# Fitting a nanobody to acidic loops and a hydrophobic patch

How can one binder satisfy exposed carboxylates and cover the nonpolar surface beside them? Acidic side chains need polar partners to replace lost water, while prolines and aromatic rings call for close packing. That was the problem at this site on a Bacteroides SusC/RagA family TonB-linked outer membrane protein. All structures and binding effects here were computed, and experiments might show otherwise.

The target: MKKHLLFFLFLVLGSMLYAQGMKTVTGVVVDEYGEPMPGVSVVVKGTTNGTVTDLDGKFTITVPIGSILVFSFVGYQTMEVKVGANTGSIRVEMKPNYQNLDNTLD

The starting nanobody: DVQLVESGGGVVQPGGSLRLSCVASGYTASIVRQGWYRQAPGKEREKVAHIDGRGRTYYADSAKGRFTISRDESKNTVYLQMNSLRPEDTAAYYCRALSLYYTAYYWGQGTLVTVSS

Modelled complex:
Amino acid sequence: MKKHLLFFLFLVLGSMLYAQGMKTVTGVVVDEYGEPMPGVSVVVKGTTNGTVTDLDGKFTITVPIGSILVFSFVGYQTMEVKVGANTGSIRVEMKPNYQNLDNTLD
Amino acid sequence: DVQLVESGGGVVQPGGSLRLSCVASGYTASIVRQGWYRQAPGKEREKVAHIDGRGRTYYADSAKGRFTISRDESKNTVYLQMNSLRPEDTAAYYCRALSLYYTAYYWGQGTLVTVSS
Repeated sequence: MKKHLLFFLFLVLGSMLYAQGMKTVTGVVVDEYGEPMPGVSVVVKGTTNGTVTDLDGKFTITVPIGSILVFSFVGYQTMEVKVGANTGSIRVEMKPNYQNLDNTLD
Repeated sequence: DVQLVESGGGVVQPGGSLRLSCVASGYTASIVRQGWYRQAPGKEREKVAHIDGRGRTYYADSAKGRFTISRDESKNTVYLQMNSLRPEDTAAYYCRALSLYYTAYYWGQGTLVTVSS
């Protein structure tokens, strides 16, 4: 009798911890000029779970608390954001690769 | 890919006008934003103006009232009409396009604008 009650309490507590362990993160990704960036890859580090930013540079993703979101776009530095329990809406400014690109006139 | 070629730069006196052109070639159907950016010697590149796929235009404060961005879709060309030019407008002017198909920005090689007497 007590063993079944304790087991049930652990199952209920475990379910509540799993529910509290997920976070819906929203945000916008912008470039170095503040322009929304469509098509930015947003992936949970070490997994295939991800999304891409829409035409307004916006994304929504639900991930475990403690996850690291990886933001990628061609020609830009990868950005990482750790998801905490109080992470909500974020603004991600992507930085171009600072490699010396030829900006001179030919 | 997408290639962009700027033209129309040159030397003008203060108060003068220039029209820059940016011709796009390659796969252009998925371009959803095109714009002009400039870089003066010793300065960071800055936004001047852009036009989106719906024809909406946006201008930096330094360009408002003097510069006009427009697009001729039949020529795959975006223009920057620059009026009332000032010495501080002296820069290399670059065209940029955003392609959703390639999920990338493309830059032209630039055209030089010099405003001096």

We number each chain sequentially, without an antibody scheme. Initially, binder R33, K47 and R96 formed salt bridges with target E35, and R96 also reached target D31. CDR3 covered the patch around target P38 and F73, while framework Y37 and W107 rested against target Y33. Each variant was built from the working design, the best so far, and compared with it.

## 1. L98V and Y105F

In CDR3, L98 rested on target P38, while Y105 hydrogen-bonded to target D31 and lay against M37, F73 and Y76. With valine and phenylalanine there, the modelled interaction got much weaker. No reliable bound arrangement emerged. The shorter side chain, the missing hydroxyl or both may have mattered.

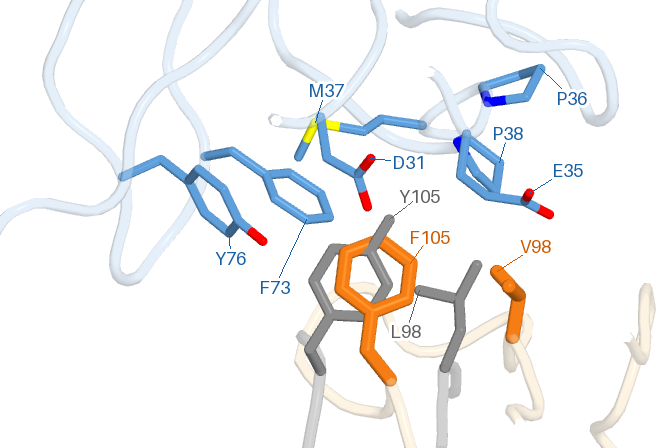
Y105F and L98V near target D31, P38 and F73, with old side chains gray, new ones orange and target residues blue. Here and below, any dashes link polar atoms that lie close in one sampled model; some don't hold up in repeat predictions, and the text doesn't count them.

## 2. R96N and A104S

Binder R96 bridged target D31 and E35 and leaned on Y33; binder A104 grazed target F73. These CDR3 mutations came out far behind in the prediction. The nanobody could not be placed confidently, plausibly because short, neutral asparagine cannot replace arginine between two acids.

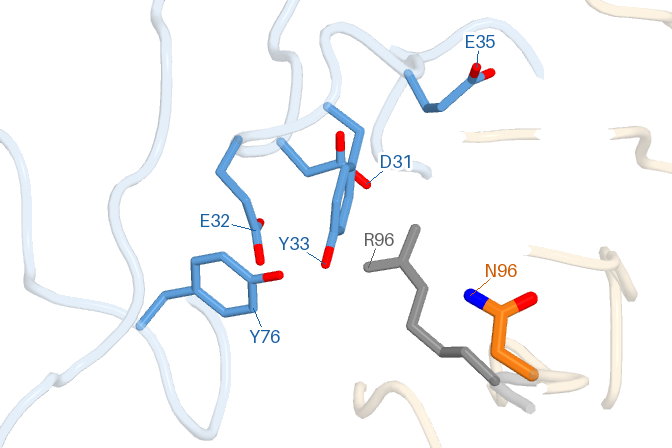
R96N beside target D31, Y33 and E35.

## 3. R33Y, A104G and Y105D

In CDR1, R33 paired with target E35 and hydrogen-bonded to the P36 backbone. Binder A104 and Y105 both met target F73. Replacing all three was predicted to impair binding severely, and the geometry was left uncertain. One suspect was the aspartate, which would put negative charge beside target D31.

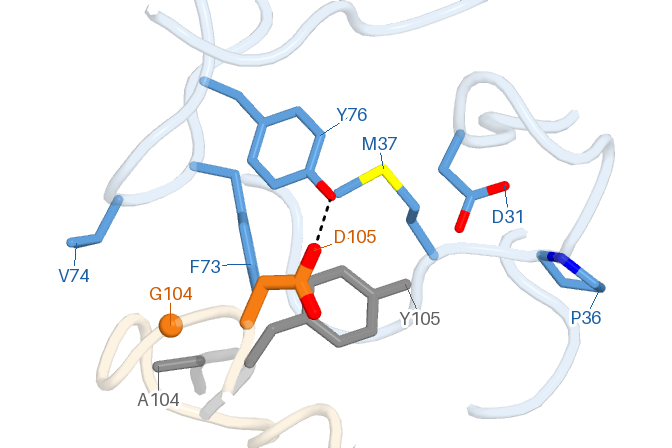
Y105D and A104G near target D31, F73 and Y76.

## 4. R33K, A104P and Y105R

The same binder residues, spanning target E35 to F73, became lysine, proline and arginine. Predicted binding diminished sharply, with no dependable pose. Proline may have distorted CDR3, or arginine may have suited the tyrosine's largely nonpolar surroundings poorly.

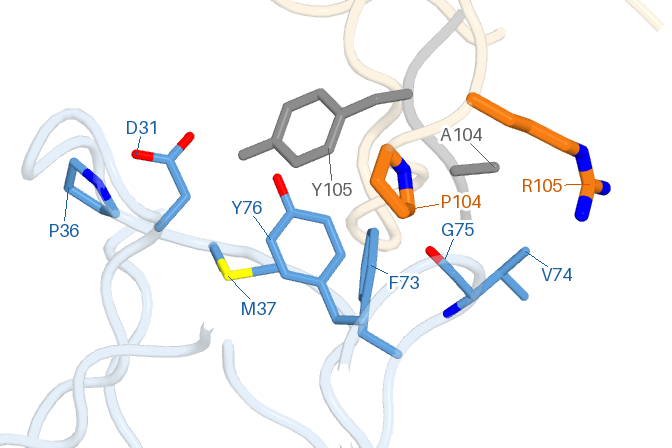
Y105R and A104P, overlaid on the earlier design's pose, near target D31, M37 and F73.

## 5. R33E, R96Y and Y105F

Here the mutations replaced both arginines paired with target E35 and the tyrosine bonded to target D31. The variant fell far behind in the prediction. Its contacts were unresolved, but removing two positive charges and adding a negative one probably clashed with the site's acidity.

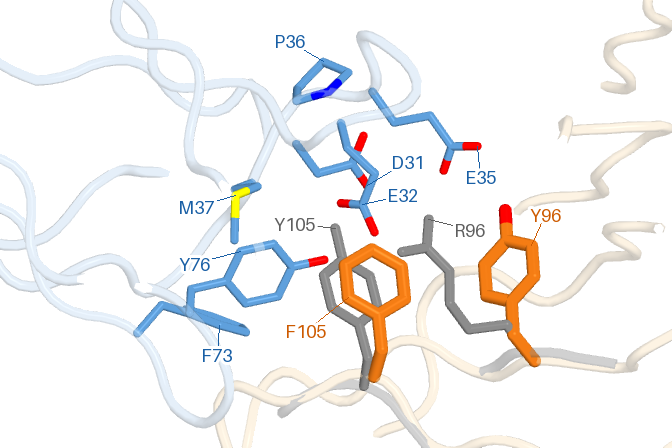
Y105F and R96Y, overlaid on the earlier design's pose, near target D31, E35 and F73.

## 6. R56S and A104R

R56, in CDR2, had no consistent partner, and binder A104 only brushed target F73. The modelled interaction got stronger, and this became the working design. Binder S56 remained unengaged, while R104 packed against target V74 and D106. That longer reach seemed the likely benefit, although the mutations were not tested separately.

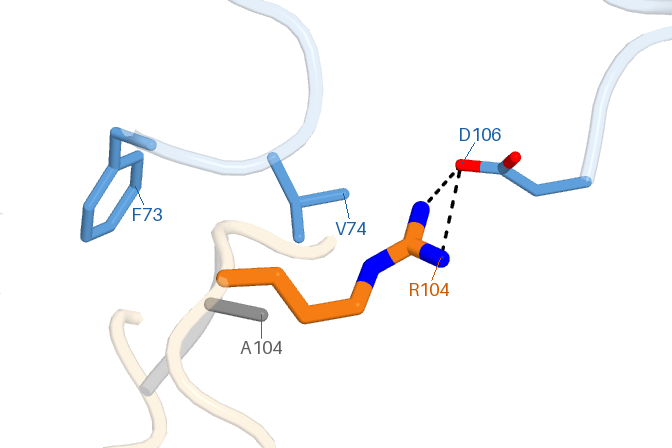
A104R beside target F73, V74 and D106.

## 7. R33M, R54L and Y105H

In this working design, CDR2's R54 paired with target D56, while binder R33 and Y105 still engaged target E35 and D31. Mutating them was predicted to diminish binding greatly. No trustworthy pose remained, perhaps reflecting lost charge pairs or histidine's smaller ring.

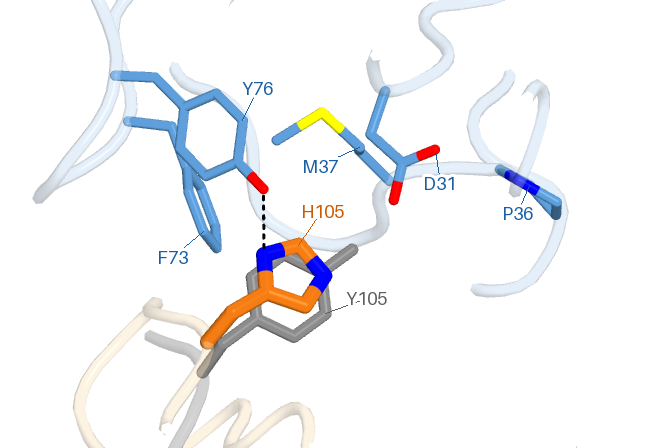
Y105H near target D31, F73 and Y76.

## 8. H50Y and R104H

CDR2's H50 lay against target E35, and binder R104 against target V74 and D106. The modelled interaction became far weaker. Tyrosine still met E35, but histidine only skimmed target F73 and V74. Binder R96 gained a hydrogen bond to target Y76, while binder K47 lost its salt bridge. Shorter reach at 104 or crowding around E35 could have been responsible.

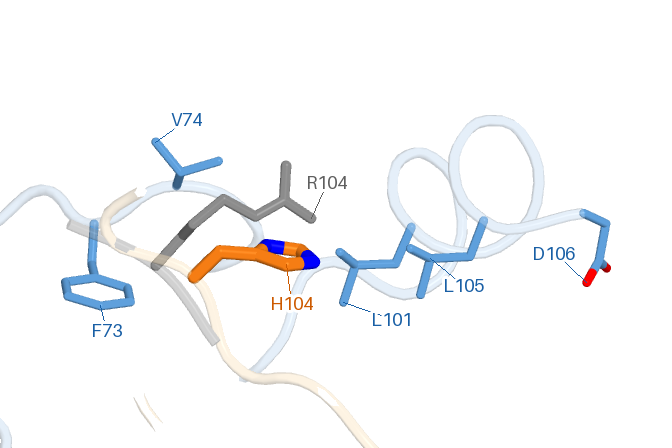
R104H near target F73, V74 and D106.

## 9. V32A, R33S and L98N

These binder residues contacted target L55, E35 and P38, respectively. Predicted binding was heavily impaired, and no convincing complex formed. Trimming CDR1 while placing a polar amide against the proline may have removed too much packing.

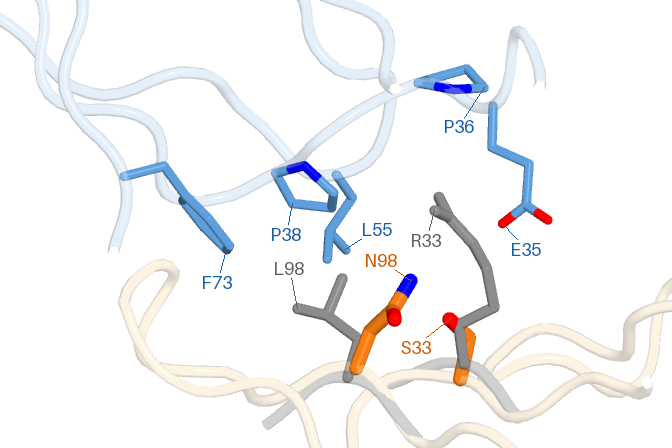
R33S and L98N, overlaid on the earlier design's pose, near target E35, P38 and L55.

## 10. L98I, T103I and Y105L

CDR3's T103 sat against target G39 and F73, sharing the patch with binder L98 and Y105. The aliphatic replacements came out far behind in the prediction. They kept the same packing partners, but the hydrogen bond to target D31 vanished, and binder R96 left target Y33. Nonpolar contact alone was apparently insufficient.

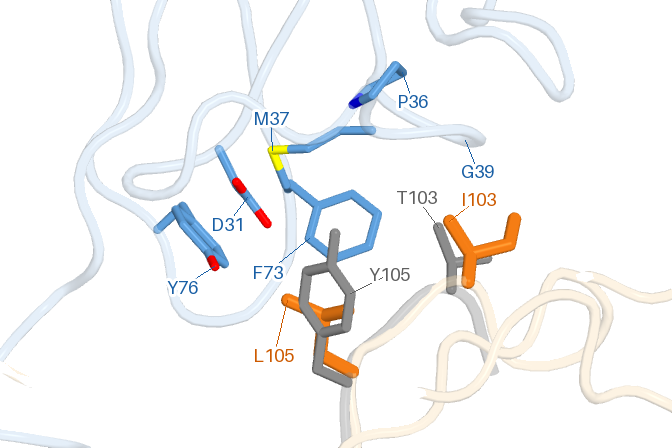
Y105L and T103I near target D31, G39 and F73.

## 11. Y102R and T103Q

CDR3's Y102 had no lasting contact, whereas its neighbor T103 touched target G39 and F73. The modelled interaction weakened. Arginine just reached target V74, glutamine hydrogen-bonded to the G39 backbone, and binder Y37 lost its packing against target E35. These contacts offered no clear explanation.

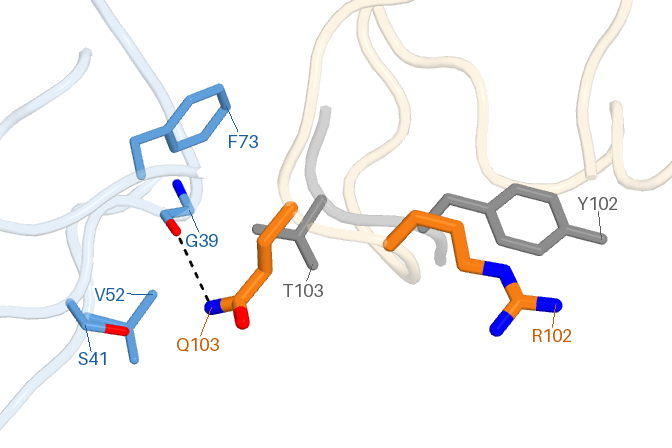
T103Q and Y102R near target G39, V52 and F73.

## 12. R33Y, L98F and Y105F

The outgoing side chains engaged target E35, P38 and D31, respectively. This aromatic combination was predicted to impair binding greatly. Both phenylalanines met target F73, and the new tyrosine grazed P38. Target E35 gained a hydrogen bond from binder H50 but lost its salt bridges to binder positions 33 and 96, while D31 lost its hydroxyl partner. The rings seemingly could not repay those combined losses.

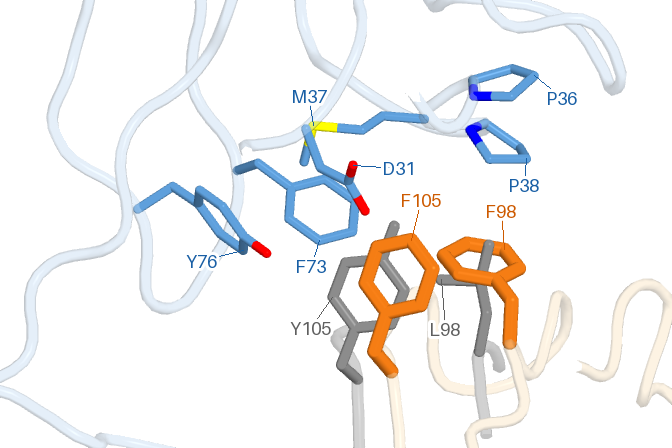
Y105F and L98F near target M37, P38 and F73.

## 13. R33K, R54L and L98Y

The two arginines paired with target E35 and D56, and the leucine covered target P38. In the prediction, this variant finished far behind. Lysine preserved its salt bridge and tyrosine added a hydrogen bond to the P38 backbone, but the D56 pairing disappeared and binder Y37 released E35. Those losses, or the bulk at 98, may have outweighed the gains.

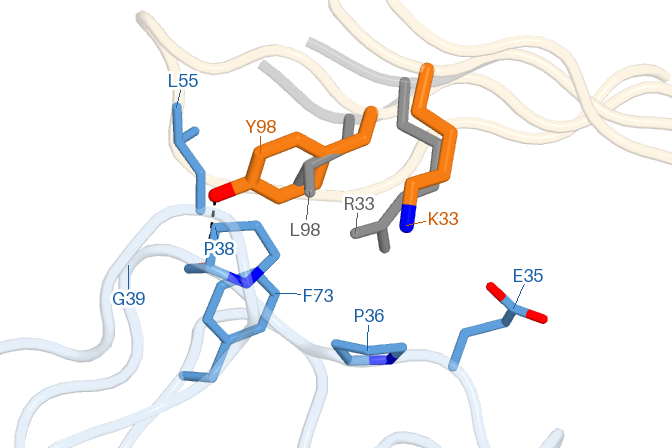
R33K and L98Y near target E35, P38 and F73.

## 14. R33T, Y58N and T103R

Binder R33 held target E35 and P36, CDR2's Y58 had no regular partner, and binder T103 lay on target G39 and F73. Together, the mutations were predicted to boost binding, and all entered the working design.

The new arginine hydrogen-bonded to the G39 backbone and extended onto target V52. Threonine merely brushed target P38, and asparagine E35. Binder H50 gained a hydrogen bond to E35 as binder Y37 withdrew, and binder L98 and Y105 added packing on target F73 and M37. The salt bridge from position 33 was thus dispensable here, perhaps offset by a better CDR3 fit.

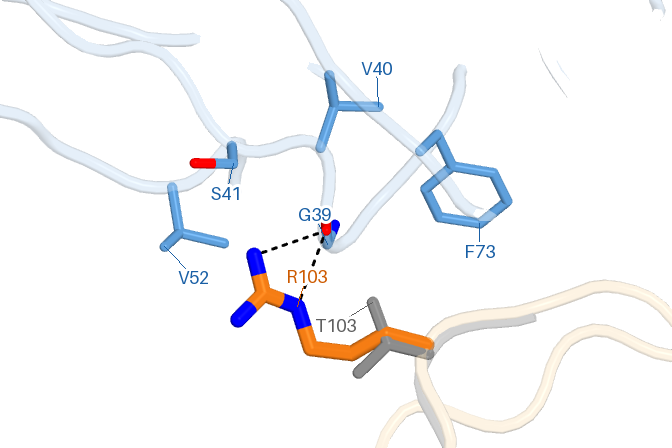
T103R beside target G39, V52 and F73.

## 15. R103V and R104S

These neighboring arginines spanned target G39, V52 and V74. Without them, the modelled interaction got much weaker. Valine settled on target F73, and serine made only glancing contact with F73 and V74. Both were probably too short to cover the same surface.

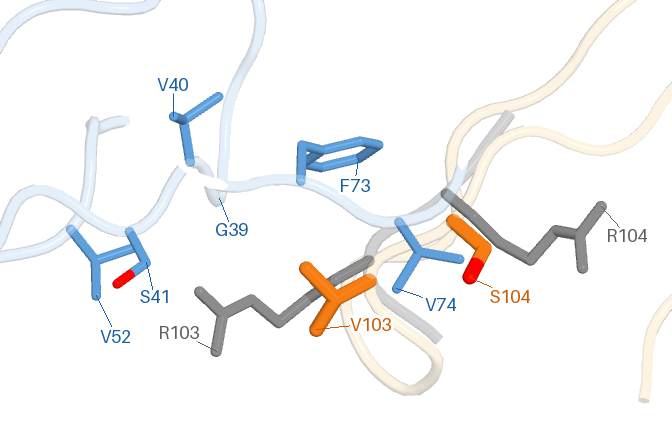
R103V and R104S near target G39, V52, F73 and V74.

## 16. R103N and R104A

The same arginines, still on target G39, V52 and V74, became asparagine and alanine. The pair came out behind in the prediction. Alanine kept the V74 packing, but asparagine lost the backbone hydrogen bond and V52 contact, suggesting that reach at 103 mattered.

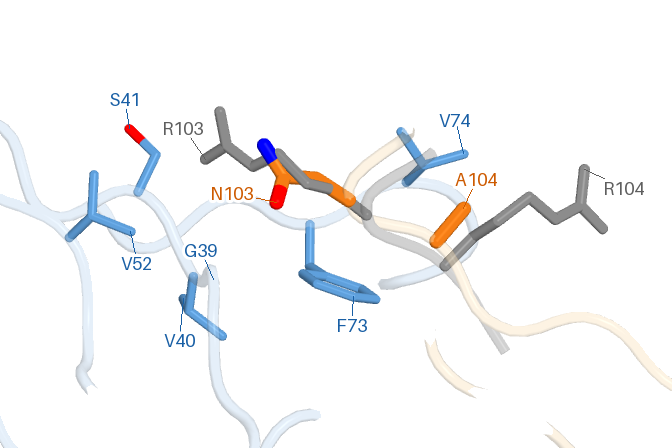
R103N and R104A near target G39, V52 and V74.

## What the predictions favor

Variant 14 was the overall best, far ahead of the start in predicted binding and with a confidently modelled interface. It carried R33T, R56S, Y58N, T103R and A104R.

Its sequence: DVQLVESGGGVVQPGGSLRLSCVASGYTASIVTQGWYRQAPGKEREKVAHIDGRGSTNYADSAKGRFTISRDESKNTVYLQMNSLRPEDTAAYYCRALSLYYRRYYWGQGTLVTVSS

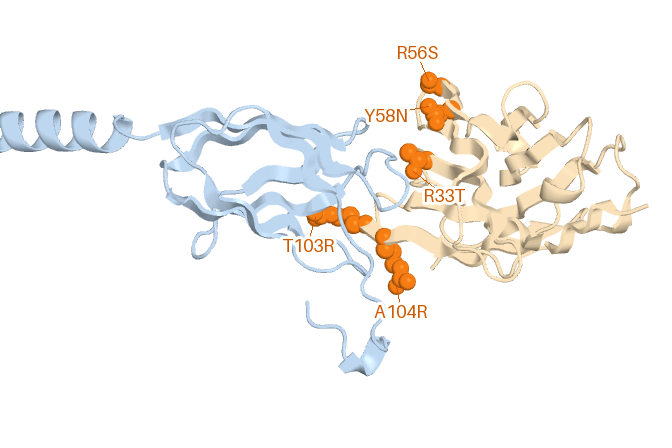
The final complex, with the target pale blue, the binder pale orange and mutated side chains as orange spheres.

So what does this target want? For its acids, the predictions favor positive or hydrogen-bonding partners: binder R96 for target D31, binder K47 and H50 for target E35, and binder R54 for target D56. Around target Y33, they retain the framework aromatics Y37 and W107, with a hydrogen bond from binder R45.

Over the nonpolar surface, they favor leucines at binder 98 and 100 for target F73 and P38, valine at binder 32 for target L55, and tyrosine at binder 105 for target M37, F73 and Y76. At the edge, they favor long arginines at binder 103 and 104, reaching target G39, V52 and V74.

They argue against shortening those arginines or replacing binder R96, L98 or Y105. Every variant that altered one of those last three fell far behind, though always alongside other mutations. Binder R33 shows why that caveat matters: it was replaced in many losing variants, and also in the best one.